Student: What is the target?

Tutor: A nickel superoxide dismutase from the Microgenomates group. The site combines an acidic loop with neighbouring helices that offer hydrophobic side chains.

Student: Here is the target sequence: MNILRMVDGVFAPRIVWAHCDVPCGIYKRDAMETAAETVVKMVEKLINSPEVDEEDKQSPLNFHNNMTRYVVVKDQHAEICKREALILWTDFFKEEHIENYPDLHDKVWKITKLCSDCKREVNADKANELLKQVRVLGDILEASQKSAK

And the starting antibody Fv, numbered sequentially along each chain: VH: DVQLQESGPSLVKPSQTLSLTCSVTGDSISSNQWSWIRKFPGNRLEYMGYVRHNGKKRYNPSLKSRISITRDTSKNQYYLDLNSVTTEDTATYYCANLRRGYWGQGTLVTVSA VL: DIVLTQSPATLSVTPGNSVSLSCRASQSVLIFLHWYQQKSHESPRLLIKYAFVLESGIPSRFSGSGSGTDFTLSINSVETEDFGMYFCQQRFSLPYTFGGGTKLEIK

Structure prediction before any mutation:
Amino acid sequence: MNILRMVDGVFAPRIVWAHCDVPCGIYKRDAMETAAETVVKMVEKLINSPEVDEEDKQSPLNFHNNMTRYVVVKDQHAEICKREALILWTDFFKEEHIENYPDLHDKVWKITKLCSDCKREVNADKANELLKQVRVLGDILEASQKSAK
Amino acid sequence: DVQLQESGPSLVKPSQTLSLTCSVTGDSISSNQWSWIRKFPGNRLEYMGYVRHNGKKRYNPSLKSRISITRDTSKNQYYLDLNSVTTEDTATYYCANLRRGYWGQGTLVTVSA
Amino acid sequence: DIVLTQSPATLSVTPGNSVSLSCRASQSVLIFLHWYQQKSHESPRLLIKYAFVLESGIPSRFSGSGSGTDFTLSINSVETEDFGMYFCQQRFSLPYTFGGGTKLEIK
């Protein structure tokens, strides 16, 4: 990557992806689930971070930097996960799917609340529950897509 | 299951040496960092010092001339010696691995003539 | 020595309500601030490490926040088992120091 692209990537205007103003008709579980898996991984790194060597002046600073980076990535991916789940809920799922899955609204609501909790907390139980619920929604999505064929 | 257990005398005379043992089960003292903490009457906690896996030791400066923390890896035990005690050393003494969150149950040591 | 000042000294609360406990350091300890609970005749129990990381086995109603000099322990929907003493501890600079404690008691 040349230096112009690197500088552009750090402070550039937001890159606008070429997608339509209406639902594109492409709905996949992958982005939602990868974001949830990233949340779980960052929580794992936060909980299991290496111990600080107080005798090395740089060790506390490096530790602080790493923990901060893990928190930022966790927050970002919890938000991505929430957004992806909401897109499925508003743009893919229809009344016919509610007939097959009468608790669908409650499941999406639970996912969004877990995403919010995972942003505010470092909590392994909530992160793992988020991933579990996201995978359930993913299964519902795949089953609903196969039935449409 | 990691357990830390303090043992030693509950009564020590002024000017003598307070000697305590921490017995560790379920983890090896050959790794990590092992500490002594004491709690005075009135709920004030004081960090006393540690011994590390590499043999290095660090003591609270207020105790440095009087304190010694040693270990015996073959017995999986580490020790506190506090010299020249006064009644102000009366406290509940805990052994702990603060990095892992392990604490002993504590042992009250009274310094009295 | 880094002085940790905890406030309030005593906090009376009805079970089910939420509370926040404060710890202020005399100088920055970055995120190297830890929270303990100690009930009568028990050893301290680690609740929160590195300002915001919940220790394994601690109920999710506990959370920590802050960095530098100002830190908060929050308990959402206090339960009867939560009453006792709460201490903050810094492990940034030797000697490691503890706060004076906050007593959480039933109203």

How are variants judged?

Tutor: Each is compared with the parent, the best design so far. Both structures and outcomes come from computation, with nothing measured. Residues labelled VH or VL are the antibody's; the rest are the target's.

Student: What about VL I31→T + VL Y96→M?

Tutor: VL I31 packs against F63, H64 and M67, while VL Y96 hydrogen-bonds to E54. Predicted binding is reduced, and no reliable pose emerges. Threonine may be too small and polar for that helical patch, though methionine also gives up the hydrogen bond.

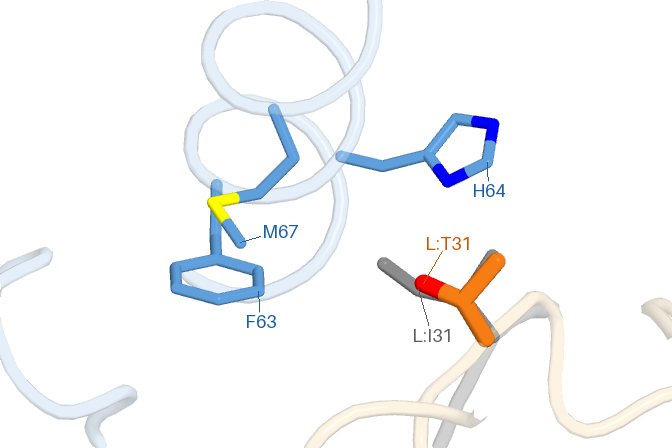
VL I31→T beside F63, H64 and M67, with the old side chain gray, the new one orange and target residues blue. These views use one predicted model apiece and draw its polar contacts as dashes; some don't hold up in repeat predictions, and the text doesn't count them.

Student: And VH R99→V + VL V53→M?

Tutor: VH R99, in CDR-H3, forms salt bridges with E51 and E54 and hydrogen-bonds to the V52 backbone. VL V53 rests on I47. The variant comes out behind in the prediction, with its placement uncertain. Valine cannot make those polar contacts, but methionine could also contribute.

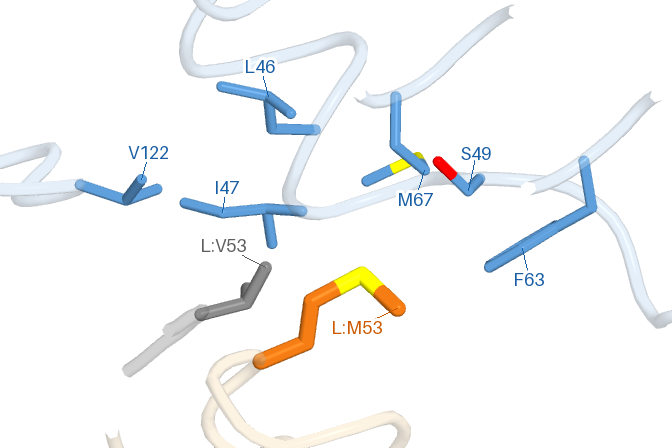
VL V53→M near L46, I47, M67 and V122.

Student: What happens with VH Y50→I + VH R99→K?

Tutor: VH Y50 only grazes E55, and VH R99 holds the acidic loop as before. Predicted affinity falls, without a dependable structure. Lysine keeps the charge but may lack arginine's hydrogen-bonding reach; losing the tyrosine could matter too.

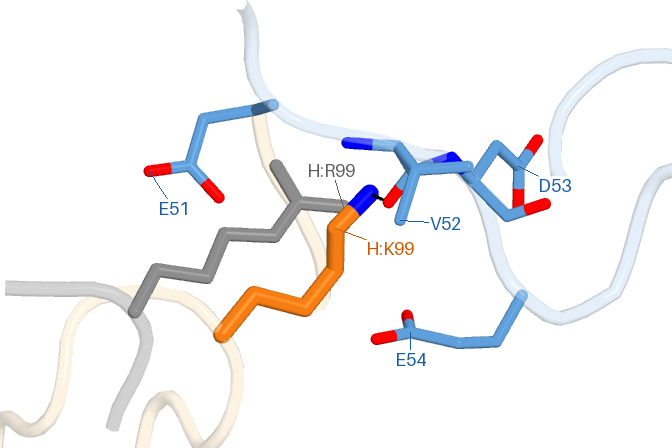
VH R99→K beside E51, V52, D53 and E54.

Student: How about VH K56→E + VL I31→T?

Tutor: VH K56 pairs with E55, and VL I31 lies on the F63 patch. The combination is predicted to be harmful, and the docking is unresolved. Glutamate would probably repel E55, although the threonine is again a suspect.

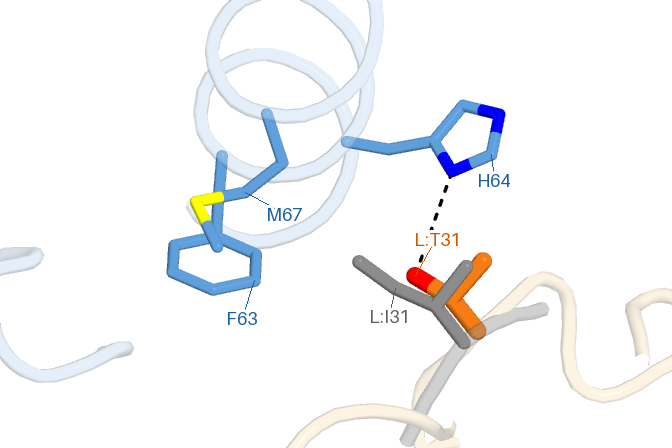
VL I31→T facing F63, H64 and M67.

Student: What of VH Q33→R + VL V53→I?

Tutor: VH Q33 just brushes E54, and VL V53 contacts I47. This variant is predicted to bind more tightly and becomes the parent. VH R33 forms salt bridges with D53 and E54, while VL I53 packs against L46, M67 and V122. VH N32 and VH R100 lose their bonds to E51. Added charge pairing and fuller hydrophobic packing plausibly outweigh that, though their shares are unknown.

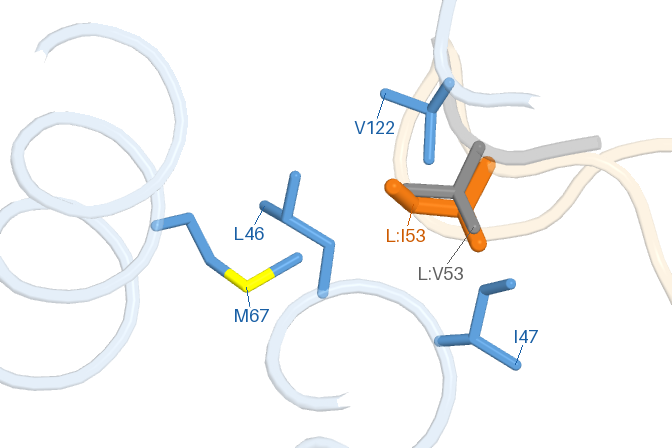
VL V53→I among L46, I47, M67 and V122.

Student: Then VH R99→Y + VL I53→V?

Tutor: In this parent VH R99 only skims E51 and V52, while VL I53 has its new packing. Predicted affinity falls sharply, leaving no trustworthy pose. Returning to valine probably sacrifices that packing, and tyrosine removes a positive charge near the acidic loop.

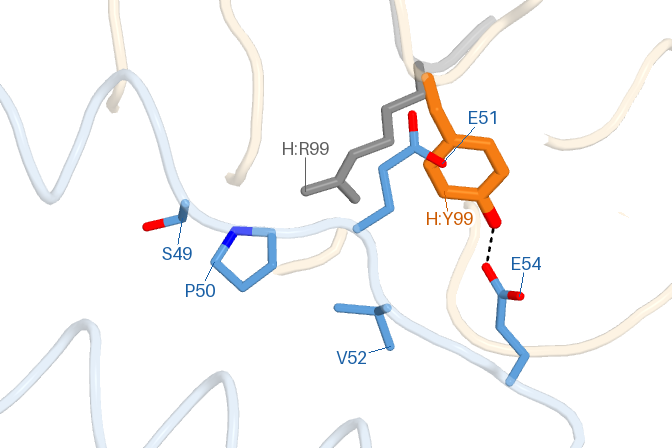
VH R99→Y near E51, V52 and E54.

Student: What does VL L30→R + VL F32→Y do?

Tutor: VL L30 lightly touches L61, and VL F32 sits against V52, P60 and F63. The variant comes out far behind in the prediction and cannot be placed with confidence. Both swaps bring polar groups to a hydrophobic surface, which may be the cost.

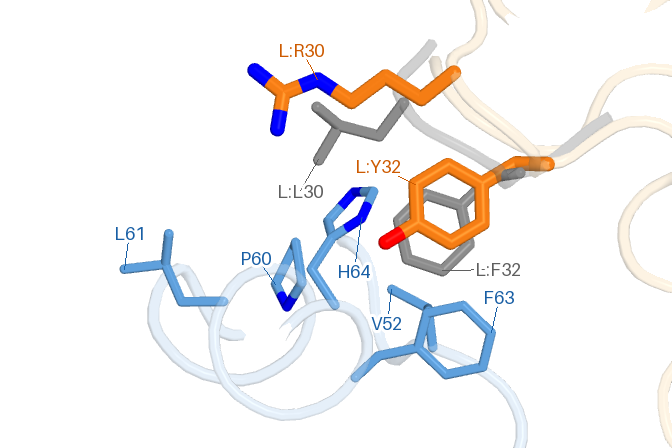
VL L30→R + VL F32→Y around V52, P60, L61 and F63.

Student: And VH R58→G + VH R99→W?

Tutor: Both arginines make marginal contact here, VH R58 with E55 and VH R99 with E51 and V52. Predicted binding is greatly reduced, with no settled pose. Such light contacts hardly explain it, but losing positive charge beside an acidic loop might.

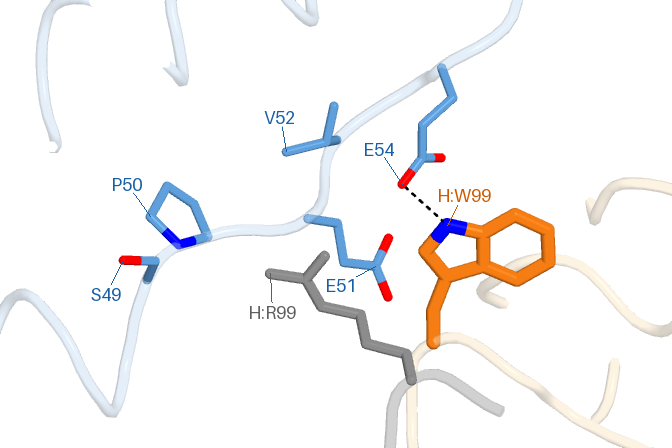
VH R99→W near E51, V52 and E54.

Student: How does VL I31→N + VL K49→R fare?

Tutor: VL I31 still covers F63, H64 and M67, and the framework residue VL K49 just reaches I47. The variant is predicted to bind more weakly, in no clear orientation. A polar residue at VL 31 again looks unsuitable, though it is never tested alone.

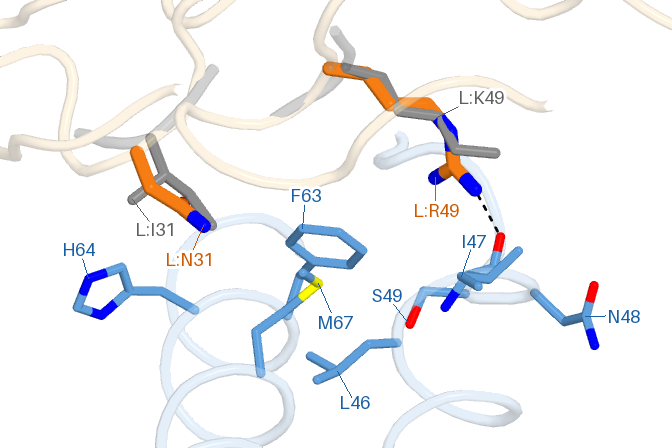
VL I31→N + VL K49→R near I47, F63, H64 and M67.

Student: What about VH R99→Y + VL Y50→L?

Tutor: VH R99 grazes E51 and V52, while VL Y50 leans on V52 and F63. Predicted affinity falls, and the pose is uncertain. Leucine may cover that surface less well than a ring, and the arginine is missing again.

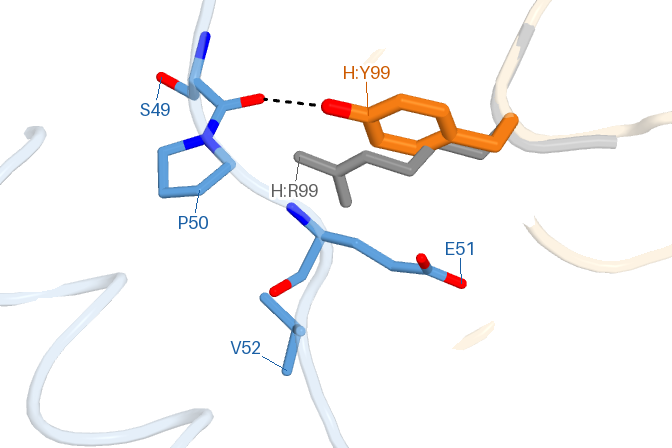
VH R99→Y beside P50, E51 and V52.

Student: And VL S93→G + VL Y96→I?

Tutor: In CDR-L3, VL S93 has no lasting target contact, and VL Y96 now only brushes E54. Predicted binding is improved, so both swaps carry forward. Neither new residue steadily touches the target, but VL F92 gains packing on P60, while VH K56 stops packing on E55. The effect may be indirect, through the shape of CDR-L3.

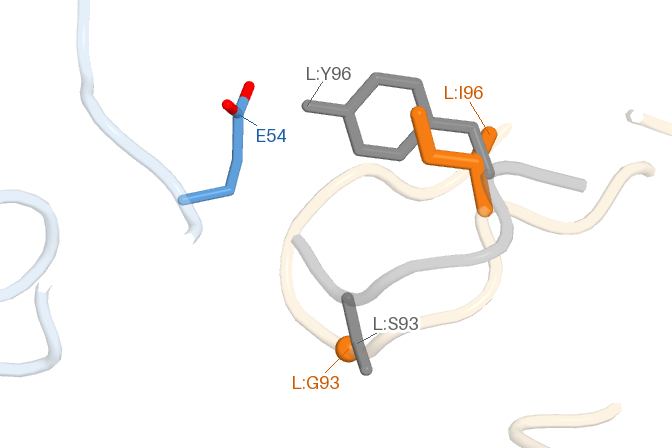
VL S93→G + VL Y96→I, shown with E54.

Student: What happens with VL F32→V + VL L54→R?

Tutor: VL F32 contacts V52, P60 and F63, whereas VL L54 makes no steady contact. The variant comes out far ahead in the prediction and is the new parent. VL V32 keeps only V52, and VL R54 skims E121, V122 and N123. Meanwhile VL L30 settles onto P60, and VH Y50 onto E54 and E55. The smaller side chain may let its neighbours seat better, and arginine may suit E121, but neither swap is isolated.

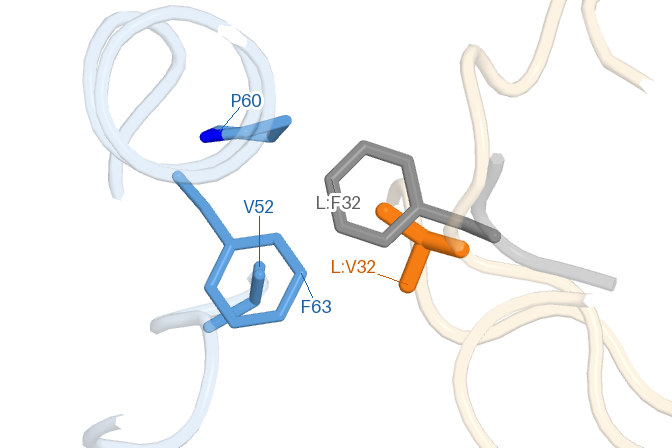
VL F32→V beside V52, P60 and F63.

Student: How about VH R100→K + VL F92→Y?

Tutor: VH R100 has no persistent contact by now, and VL F92 rests on P60. Predicted binding is essentially unchanged, so the parent stays. The lysine makes no steady contact either, and the tyrosine still packs on P60, presumably because the ring is preserved.

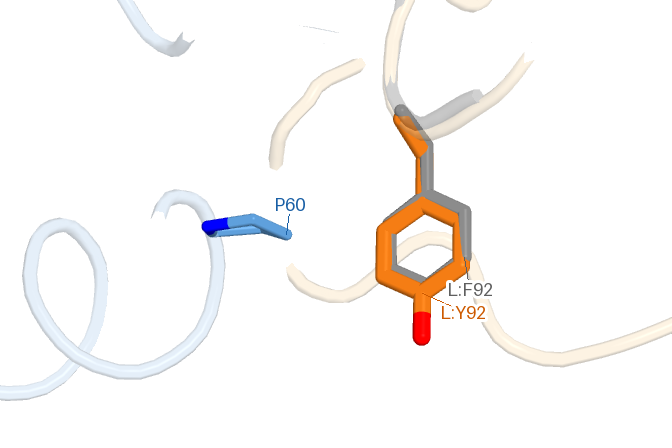
VL F92→Y against P60.

Student: And VH R58→K + VL F52→E?

Tutor: VH R58 packs against E55 and forms a salt bridge with it, while VL F52 nestles against L46, V71 and V122. The pair is predicted to be very harmful and is dropped. The lysine keeps the packing but loses the bridge, and the glutamate finds no steady partner. VH Y50 also leaves E54, and VL I53 leaves L46. A charge probably suits that hydrophobic patch poorly, though the lost bridge may contribute.

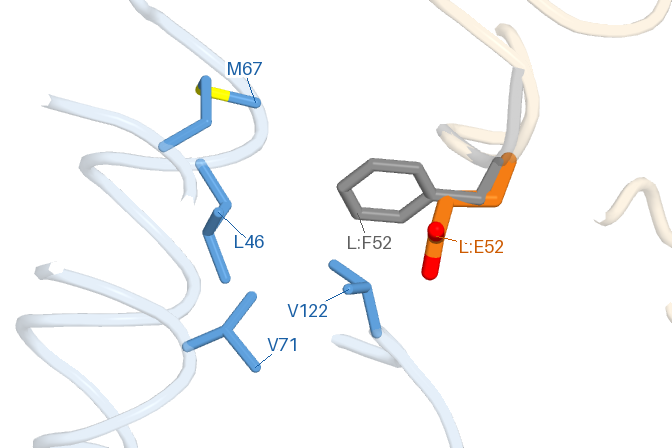
VL F52→E near L46, M67, V71 and V122.

Student: Which design is best overall?

Tutor: The one carrying VH Q33→R + VL F32→V + VL V53→I + VL L54→R + VL S93→G + VL Y96→I. It is predicted to bind far more tightly than the start, with a confidently modelled interface.

Its sequence is: VH: DVQLQESGPSLVKPSQTLSLTCSVTGDSISSNRWSWIRKFPGNRLEYMGYVRHNGKKRYNPSLKSRISITRDTSKNQYYLDLNSVTTEDTATYYCANLRRGYWGQGTLVTVSA VL: DIVLTQSPATLSVTPGNSVSLSCRASQSVLIVLHWYQQKSHESPRLLIKYAFIRESGIPSRFSGSGSGTDFTLSINSVETEDFGMYFCQQRFGLPITFGGGTKLEIK

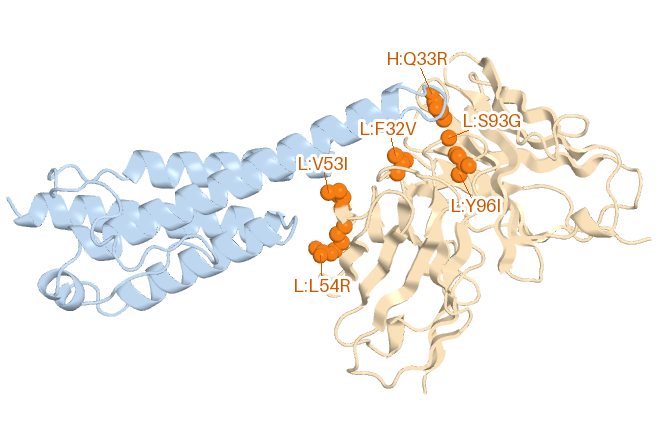
The final complex, with the target pale blue, the binder pale orange and side chains that differ from the start as orange spheres.

Student: So what does this target want from a binder?

Tutor: The predictions favor arginines along the acidic loop. In the best design, VH R33 pairs with D53, E54 and E55, VH R52 and VH R58 with E55, VH R99 with E54, and VL R91 with E51. Tyrosines at VH 50 and VL 50 add packing and hydrogen bonds there.

On the helical face, they favor hydrophobic side chains: VL I31 on F63, H64 and M67, VL F52 and VL I53 around L46 and V122, and VL L30 plus an aromatic at VL 92 on P60. Bigger is not always better, since a small valine serves at VL 32.

They disfavor replacing VH R99, even with lysine, putting a negative charge beside E55, and adding polar or charged groups at VL 30, 31, 32 or 52. Because every swap comes paired with another, these preferences remain inferences.